# Fitting a Minibinder to Free Methionine-R-Sulfoxide Reductase

The target is free methionine-R-sulfoxide reductase from Bacteroidota: MHTLYTTLLEEATHILTKEVSVTEKLQSICDLLEEKVSHYDWVGFYFADAEKRLLHLGPYTGEATDHTVIPFGKGICGQVAESNQTFLVDDVNAQSNYIACSMTVKSEIVVPLFVEGKNIGQIDIDSHTLRAFTQEDQQFLETLNEKIASLYV

The starting design is a helical minibinder of 63 residues: QELVSEELREDAAEYIERAYRNGEISERDYRRFMYRLGRVETYDEWLELWLEVLIAEIRYAAR

The target site spans helix residues such as Val22 and Thr23, strand residues such as Phe47, His56, Leu57, Val115 and Lys118, and loops bearing Glu51, Lys52, Glu116, Tyr152 and Val153. All structures and binding outcomes here are computed, and none has been checked by experiment. Each step alters the template, the best design so far, and is judged against it.

## 1. Y43G

What happens when Tyr43, in the binder's third helix, becomes glycine?

The variant is predicted to bind far worse and is discarded. Tyr43 rests against target Leu57 and hydrogen-bonds to its backbone, whereas glycine makes no lasting contact. Binder Leu47 also loses touch with target Thr23. Gains elsewhere apparently cannot offset these losses, and glycine may also loosen the helix.

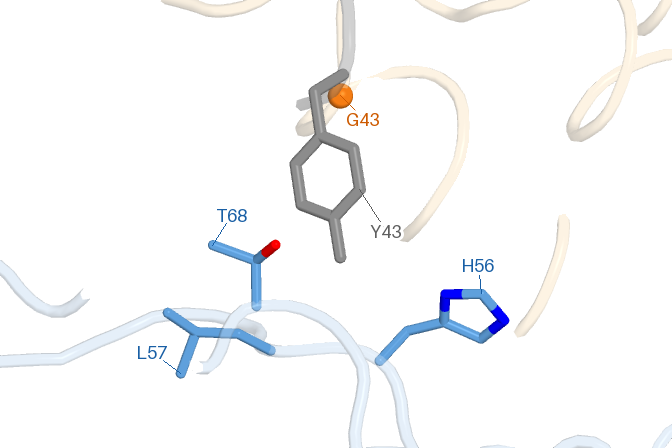
Y43G near target His56, Leu57 and Thr68, with the old side chain gray, the new residue orange and target residues blue. In every panel, a dashed line is a polar contact in that particular model; the text counts only contacts that most of the models share.

## 2. L8Q, Y43L and E57Y

How does the binder fare with L8Q in its first helix and Y43L and E57Y in its third?

It is predicted to bind far worse, so the template stays. Originally, Leu8 grazes target His56, Tyr43 bonds to target Leu57, and Glu57 forms a salt bridge with target Lys118. The variant cannot be placed reliably. Leucine lacks tyrosine's hydroxyl, a plausible cause, but no change is isolated.

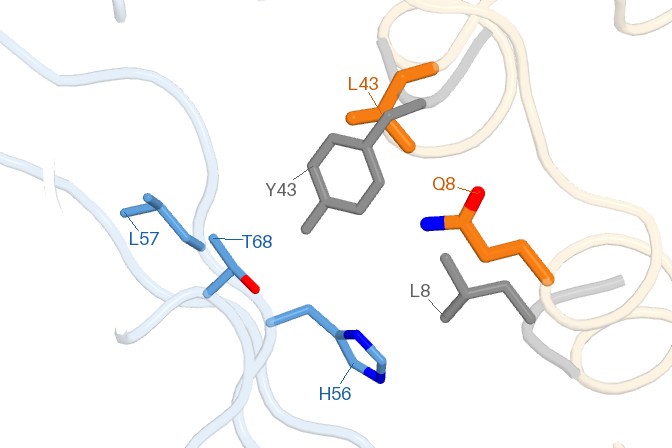
Y43L and L8Q beside target His56, Leu57 and Thr68.

## 3. Y15R, L54S and E57P

What follows from combining Y15R in the first helix with L54S and E57P in the third?

Predicted binding is far worse, and the changes are dropped. Binder Tyr15 leans on target Glu51, Leu54 brushes target Ala48 and Ile120, and Glu57 pairs with target Lys118. None of the replacements holds a contact, and binder Trp50 loses its hydrogen bond to the backbone of target Ala48. Proline may distort the helix, though any of the changes could contribute.

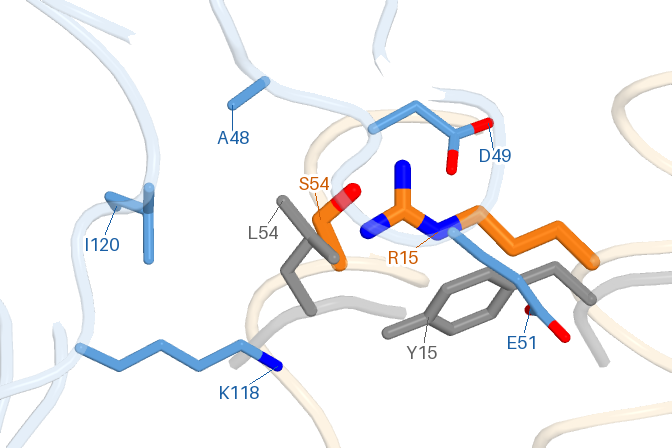
Y15R and L54S with target Ala48, Asp49, Glu51, Lys118 and Ile120.

## 4. L51I

What does L51I do in the third helix?

The design is predicted to bind better and becomes the template. Ile51 keeps leucine's contact with target Phe47 and also reaches Tyr152. New packing appears between binder Glu48, Leu54 and Arg59 and target Val22, Ile120 and Tyr152, respectively. Isoleucine branches nearer the backbone, which may seat the helix more snugly on this hydrophobic surface, outweighing the lost salt bridge from binder Glu57 to target Lys118.

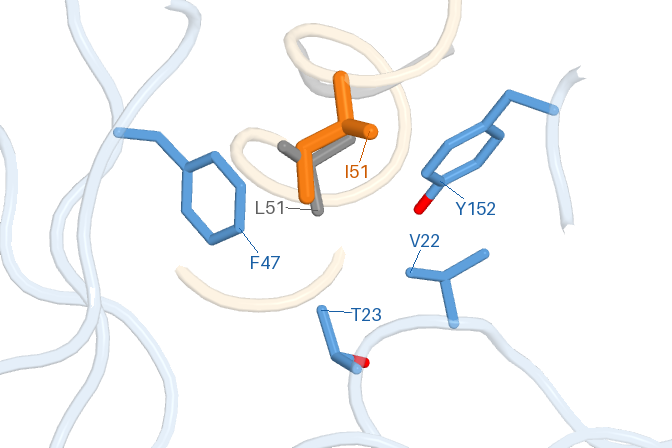
L51I among target Val22, Thr23, Phe47 and Tyr152.

## 5. Y43W

What happens when binder Tyr43 becomes tryptophan?

This variant is predicted to bind far worse and is set aside. Trp43 lies against target His56, giving up both the packing and the backbone hydrogen bond at Leu57. Binder Leu47 and Glu48 also part from target Thr23 and Val22, respectively. An aromatic ring alone seems insufficient: the position probably needs the reach and direction of tyrosine's hydroxyl.

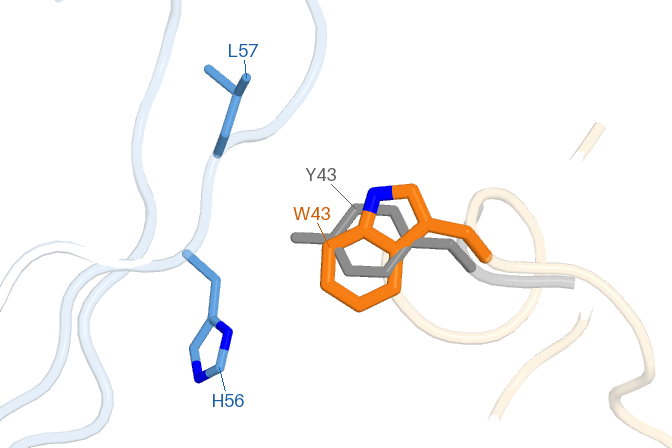
Y43W next to target His56 and Leu57.

## 6. D11R, E48R and L54A

How do D11R in the first helix and E48R and L54A in the third affect the design?

It is predicted to bind far worse, and the template stands. In the template, Asp11 forms a salt bridge with target Lys52, Glu48 hydrogen-bonds to the backbone of target Val22 and Thr23, and Leu54 meets target Ile120. The variant has no dependable placement. Arginine would plausibly repel the lysine and cannot accept hydrogen bonds as a carboxylate does, while alanine offers less hydrophobic surface. These effects cannot be separated.

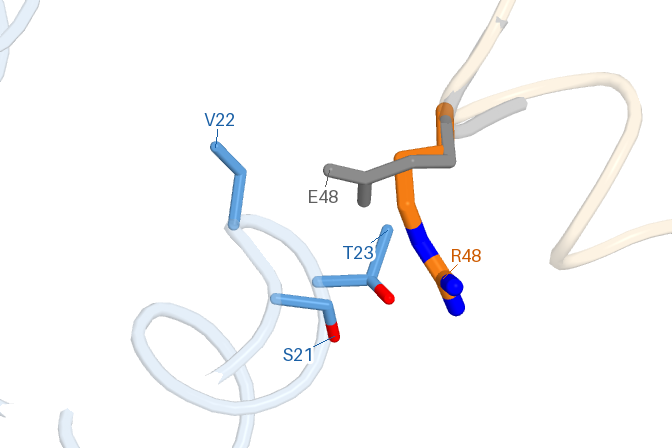
E48R near target Ser21, Val22 and Thr23, with the variant overlaid on the template's pose.

## 7. Y43W, D44K and I58F

What comes of making Y43W, D44K and I58F together in the third helix?

The result is predicted to bind far worse and is not kept. Beforehand, Tyr43 bonds to target Leu57, Asp44 skims target Thr23, and Ile58 nestles against target Val115, Glu116 and Lys118. Afterward, the binder's position is uncertain. Y43W is already costly alone, so this step says little about the other two changes.

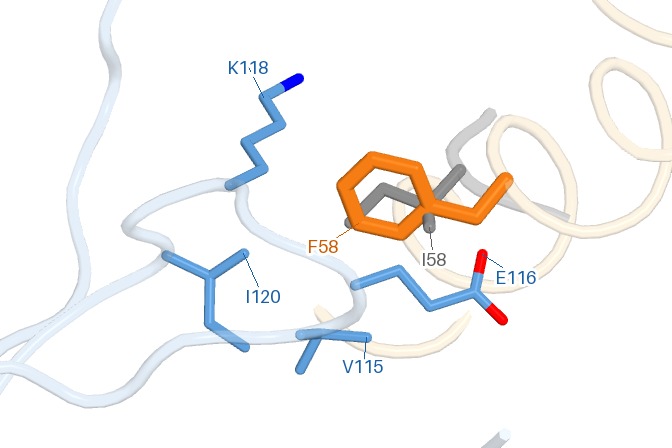
I58F with target Val115, Glu116, Lys118 and Ile120.

## 8. R59W

What is the effect of R59W, late in the third helix?

The variant is predicted to bind worse, so Arg59 stays. Both residues touch target Tyr152 and hydrogen-bond to its backbone, and tryptophan additionally reaches target Glu116 and Val153. The contacts do not explain the decline. A flexible, positive side chain may suit this spot near acidic Glu116 better than a rigid ring does.

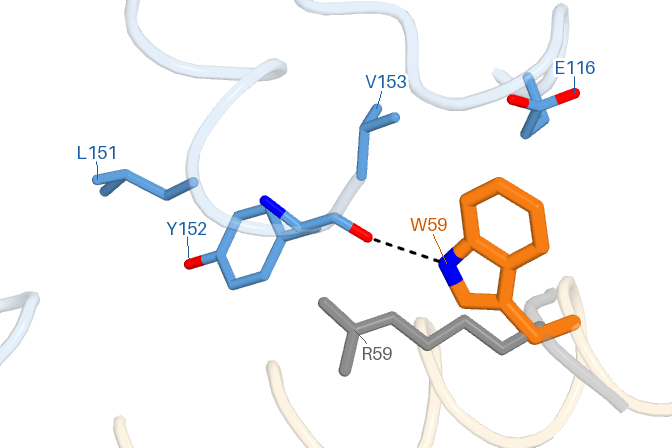
R59W beside target Glu116, Leu151, Tyr152 and Val153.

## 9. E24L

How does the design respond to E24L, in a binder loop?

It is predicted to bind about as well, and the template is retained. Neither glutamate nor leucine steadily touches the target, which probably explains why exchanging a charge for a hydrophobic group matters so little.

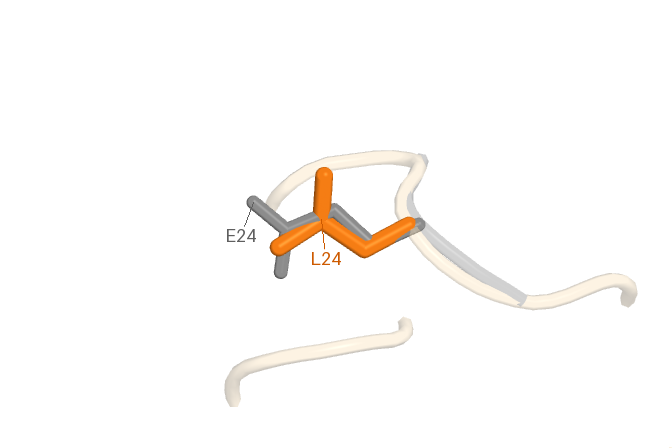
E24L, with no target residue near enough to draw.

## 10. I58V

What happens when binder Ile58 becomes valine?

Predicted binding is about the same, and the change is not adopted. Valine, one carbon smaller, still meets target Val115, Glu116 and Lys118. Binder Glu57 regains its salt bridge to target Lys118, binder Ala62 reaches target Glu116, and binder Ile51 trades target Tyr152 for Val22. Isoleucine's full bulk appears unnecessary here.

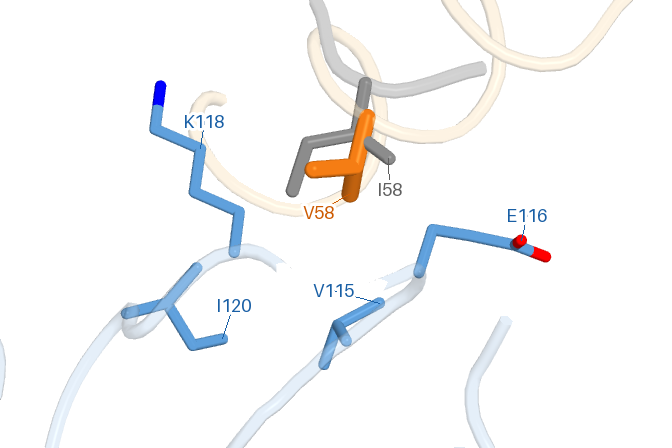
I58V among target Val115, Glu116, Lys118 and Ile120.

## 11. W46L

What does W46L do in the third helix?

The design is predicted to bind far worse, so Trp46 stays. Tryptophan rests against target His56, while leucine finds no stable partner. No other contact changes, suggesting that the broad ring against histidine is an important support for the interface.

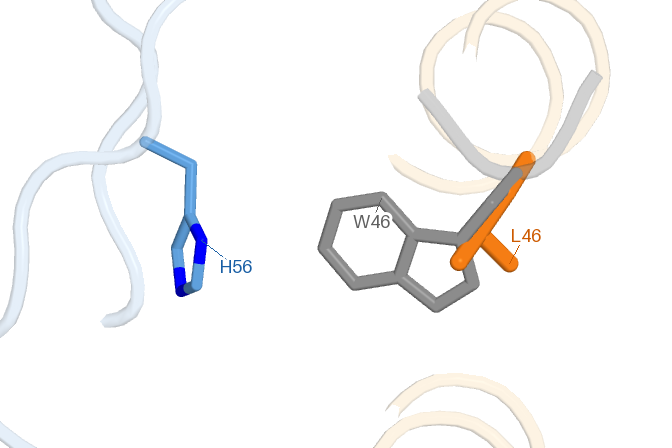
W46L beside target His56.

## 12. R18N, L47W and I55M

What follows from R18N in the first helix together with L47W and I55M in the third?

The combination is predicted to bind far worse and is dropped. In the template, Arg18 forms a salt bridge with target Glu51, Leu47 fits against target Thr23, Phe47 and Gly58, and Ile55 touches target Val115 and Tyr152. No trustworthy arrangement emerges for the variant. Tryptophan may overcrowd leucine's space, and asparagine cannot form the salt bridge, but neither is tested alone.

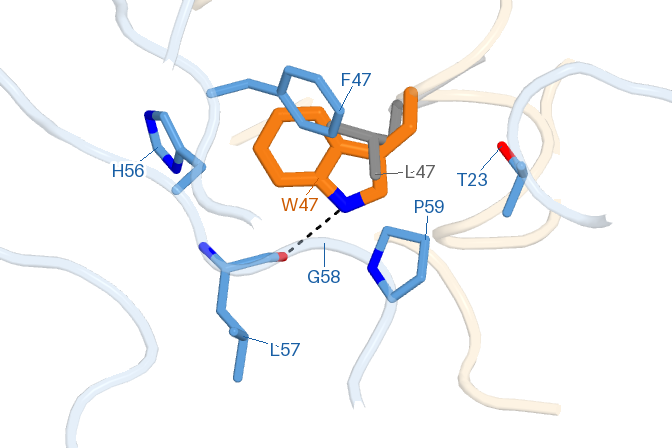
L47W with target Thr23, Phe47, His56, Leu57, Gly58 and Pro59.

## 13. Y15M, W46M and E48D

How does the binder fare with Y15M, W46M and E48D?

It is predicted to bind far worse, leaving the template in place. The methionines lose the contacts of Tyr15 with target Glu51 and Trp46 with target His56, and binder Trp50 no longer bonds to target Ala48. Asp48 releases target Val22 but hydrogen-bonds to Ser21 and Thr23. Step 11 makes the loss of Trp46 a likely contributor.

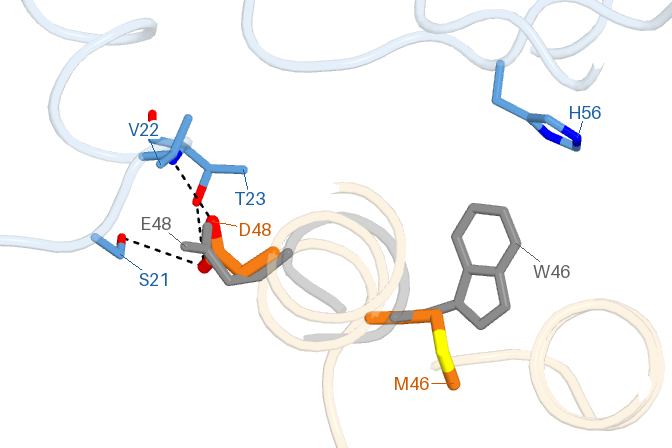
E48D and W46M near target Ser21, Val22, Thr23 and His56.

## 14. R59K

What is the effect of lysine in place of binder Arg59?

The variant is predicted to bind about equally well, and the template keeps arginine. Lysine preserves the hydrogen bond to the backbone of target Tyr152 but loses the packing there. Taken with R59W, this suggests that positive charge or flexibility matters more than contact area.

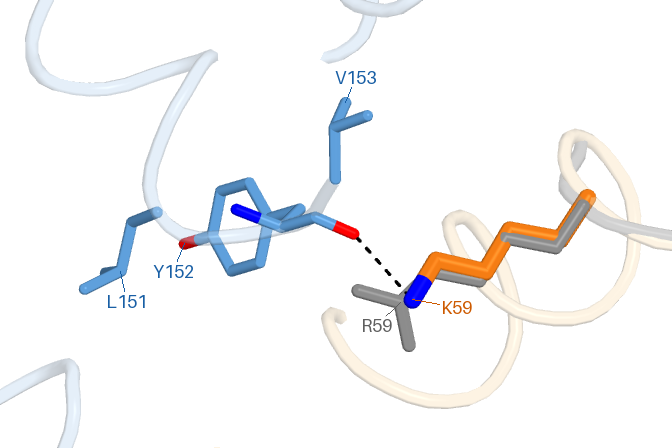
R59K beside target Leu151, Tyr152 and Val153.

## 15. E14D, E48D and I58A

What comes of E14D in the first helix with E48D and I58A in the third?

The design is predicted to bind better and becomes the template. Asp14 gives up glutamate's salt bridge to target Lys52. Asp48 lets go of target Val22 but still hydrogen-bonds to Thr23, and Ala58 leaves target Glu116 while still touching Val115 and Lys118.

Elsewhere, binder Ile51 gains target Val22, and binder Glu52 and Ile55 gain target Val153. Both isoleucines leave target Tyr152, and binder Tyr43 keeps only its hydrogen bond to target Leu57. Shorter side chains may let the helix settle differently, but no single change can take the credit.

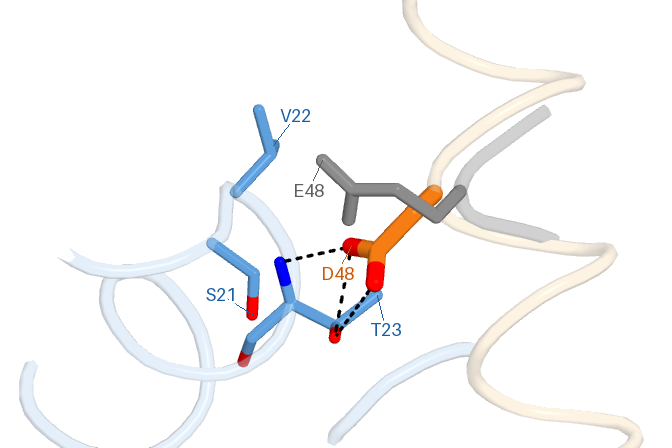
E48D with target Ser21, Val22 and Thr23.

## 16. A19S

What does A19S do in the first helix?

Predicted binding is essentially unchanged, and the template keeps alanine. Neither residue holds a contact with the target, so the added hydroxyl presumably has nothing there to engage.

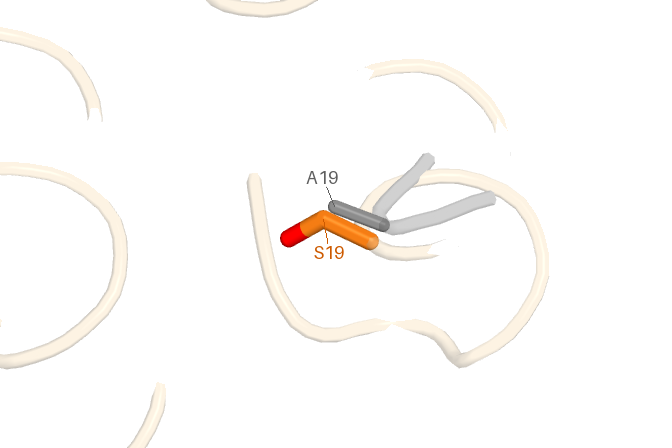
A19S, with no target residue close enough to show.

## What this target wants

The best design comes from step 15, carries E14D, E48D, L51I and I58A, and is predicted to bind far better than the start: QELVSEELREDAADYIERAYRNGEISERDYRRFMYRLGRVETYDEWLDLWIEVLIAEARYAAR

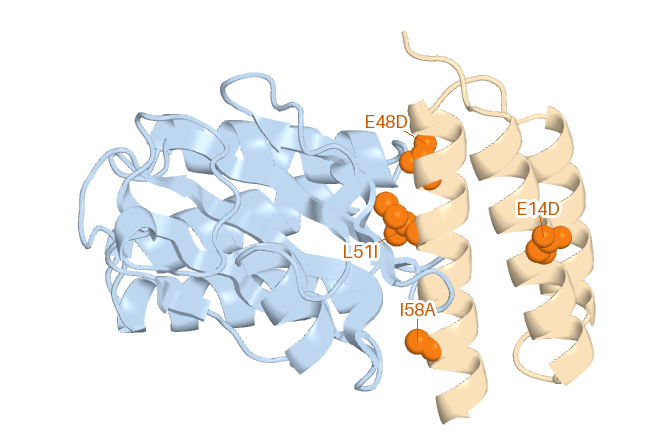
The final complex, with the target pale blue, the binder pale orange and side chains that differ from the start as orange spheres.

The predictions favor an interface carried by the binder's third helix. The clearest requirements are tyrosine at 43, bonding to the backbone of target Leu57, and tryptophan at 46, against target His56. Isoleucine is preferred to leucine at 51, beside target Phe47. Binder Leu47, Leu54 and Ile55 extend the hydrophobic face, and Trp50 bonds to the backbone of target Ala48, though none of these is tested alone.

Around that face, the favored designs have an acidic residue at 48 for target Thr23, an aliphatic residue as small as alanine at 58, and arginine or lysine at 59 for the backbone near the target's end. In the binder's first helix, Asp11 pairs with target Lys52, while Tyr15 and Arg18 engage target Glu51.

The predictions argue against replacing binder Tyr43 or Trp46 and against tryptophan at 59. With less certainty, because the changes come in groups, they also discourage proline in the third helix, extra bulk at 47, and charge reversal at 11 and 48.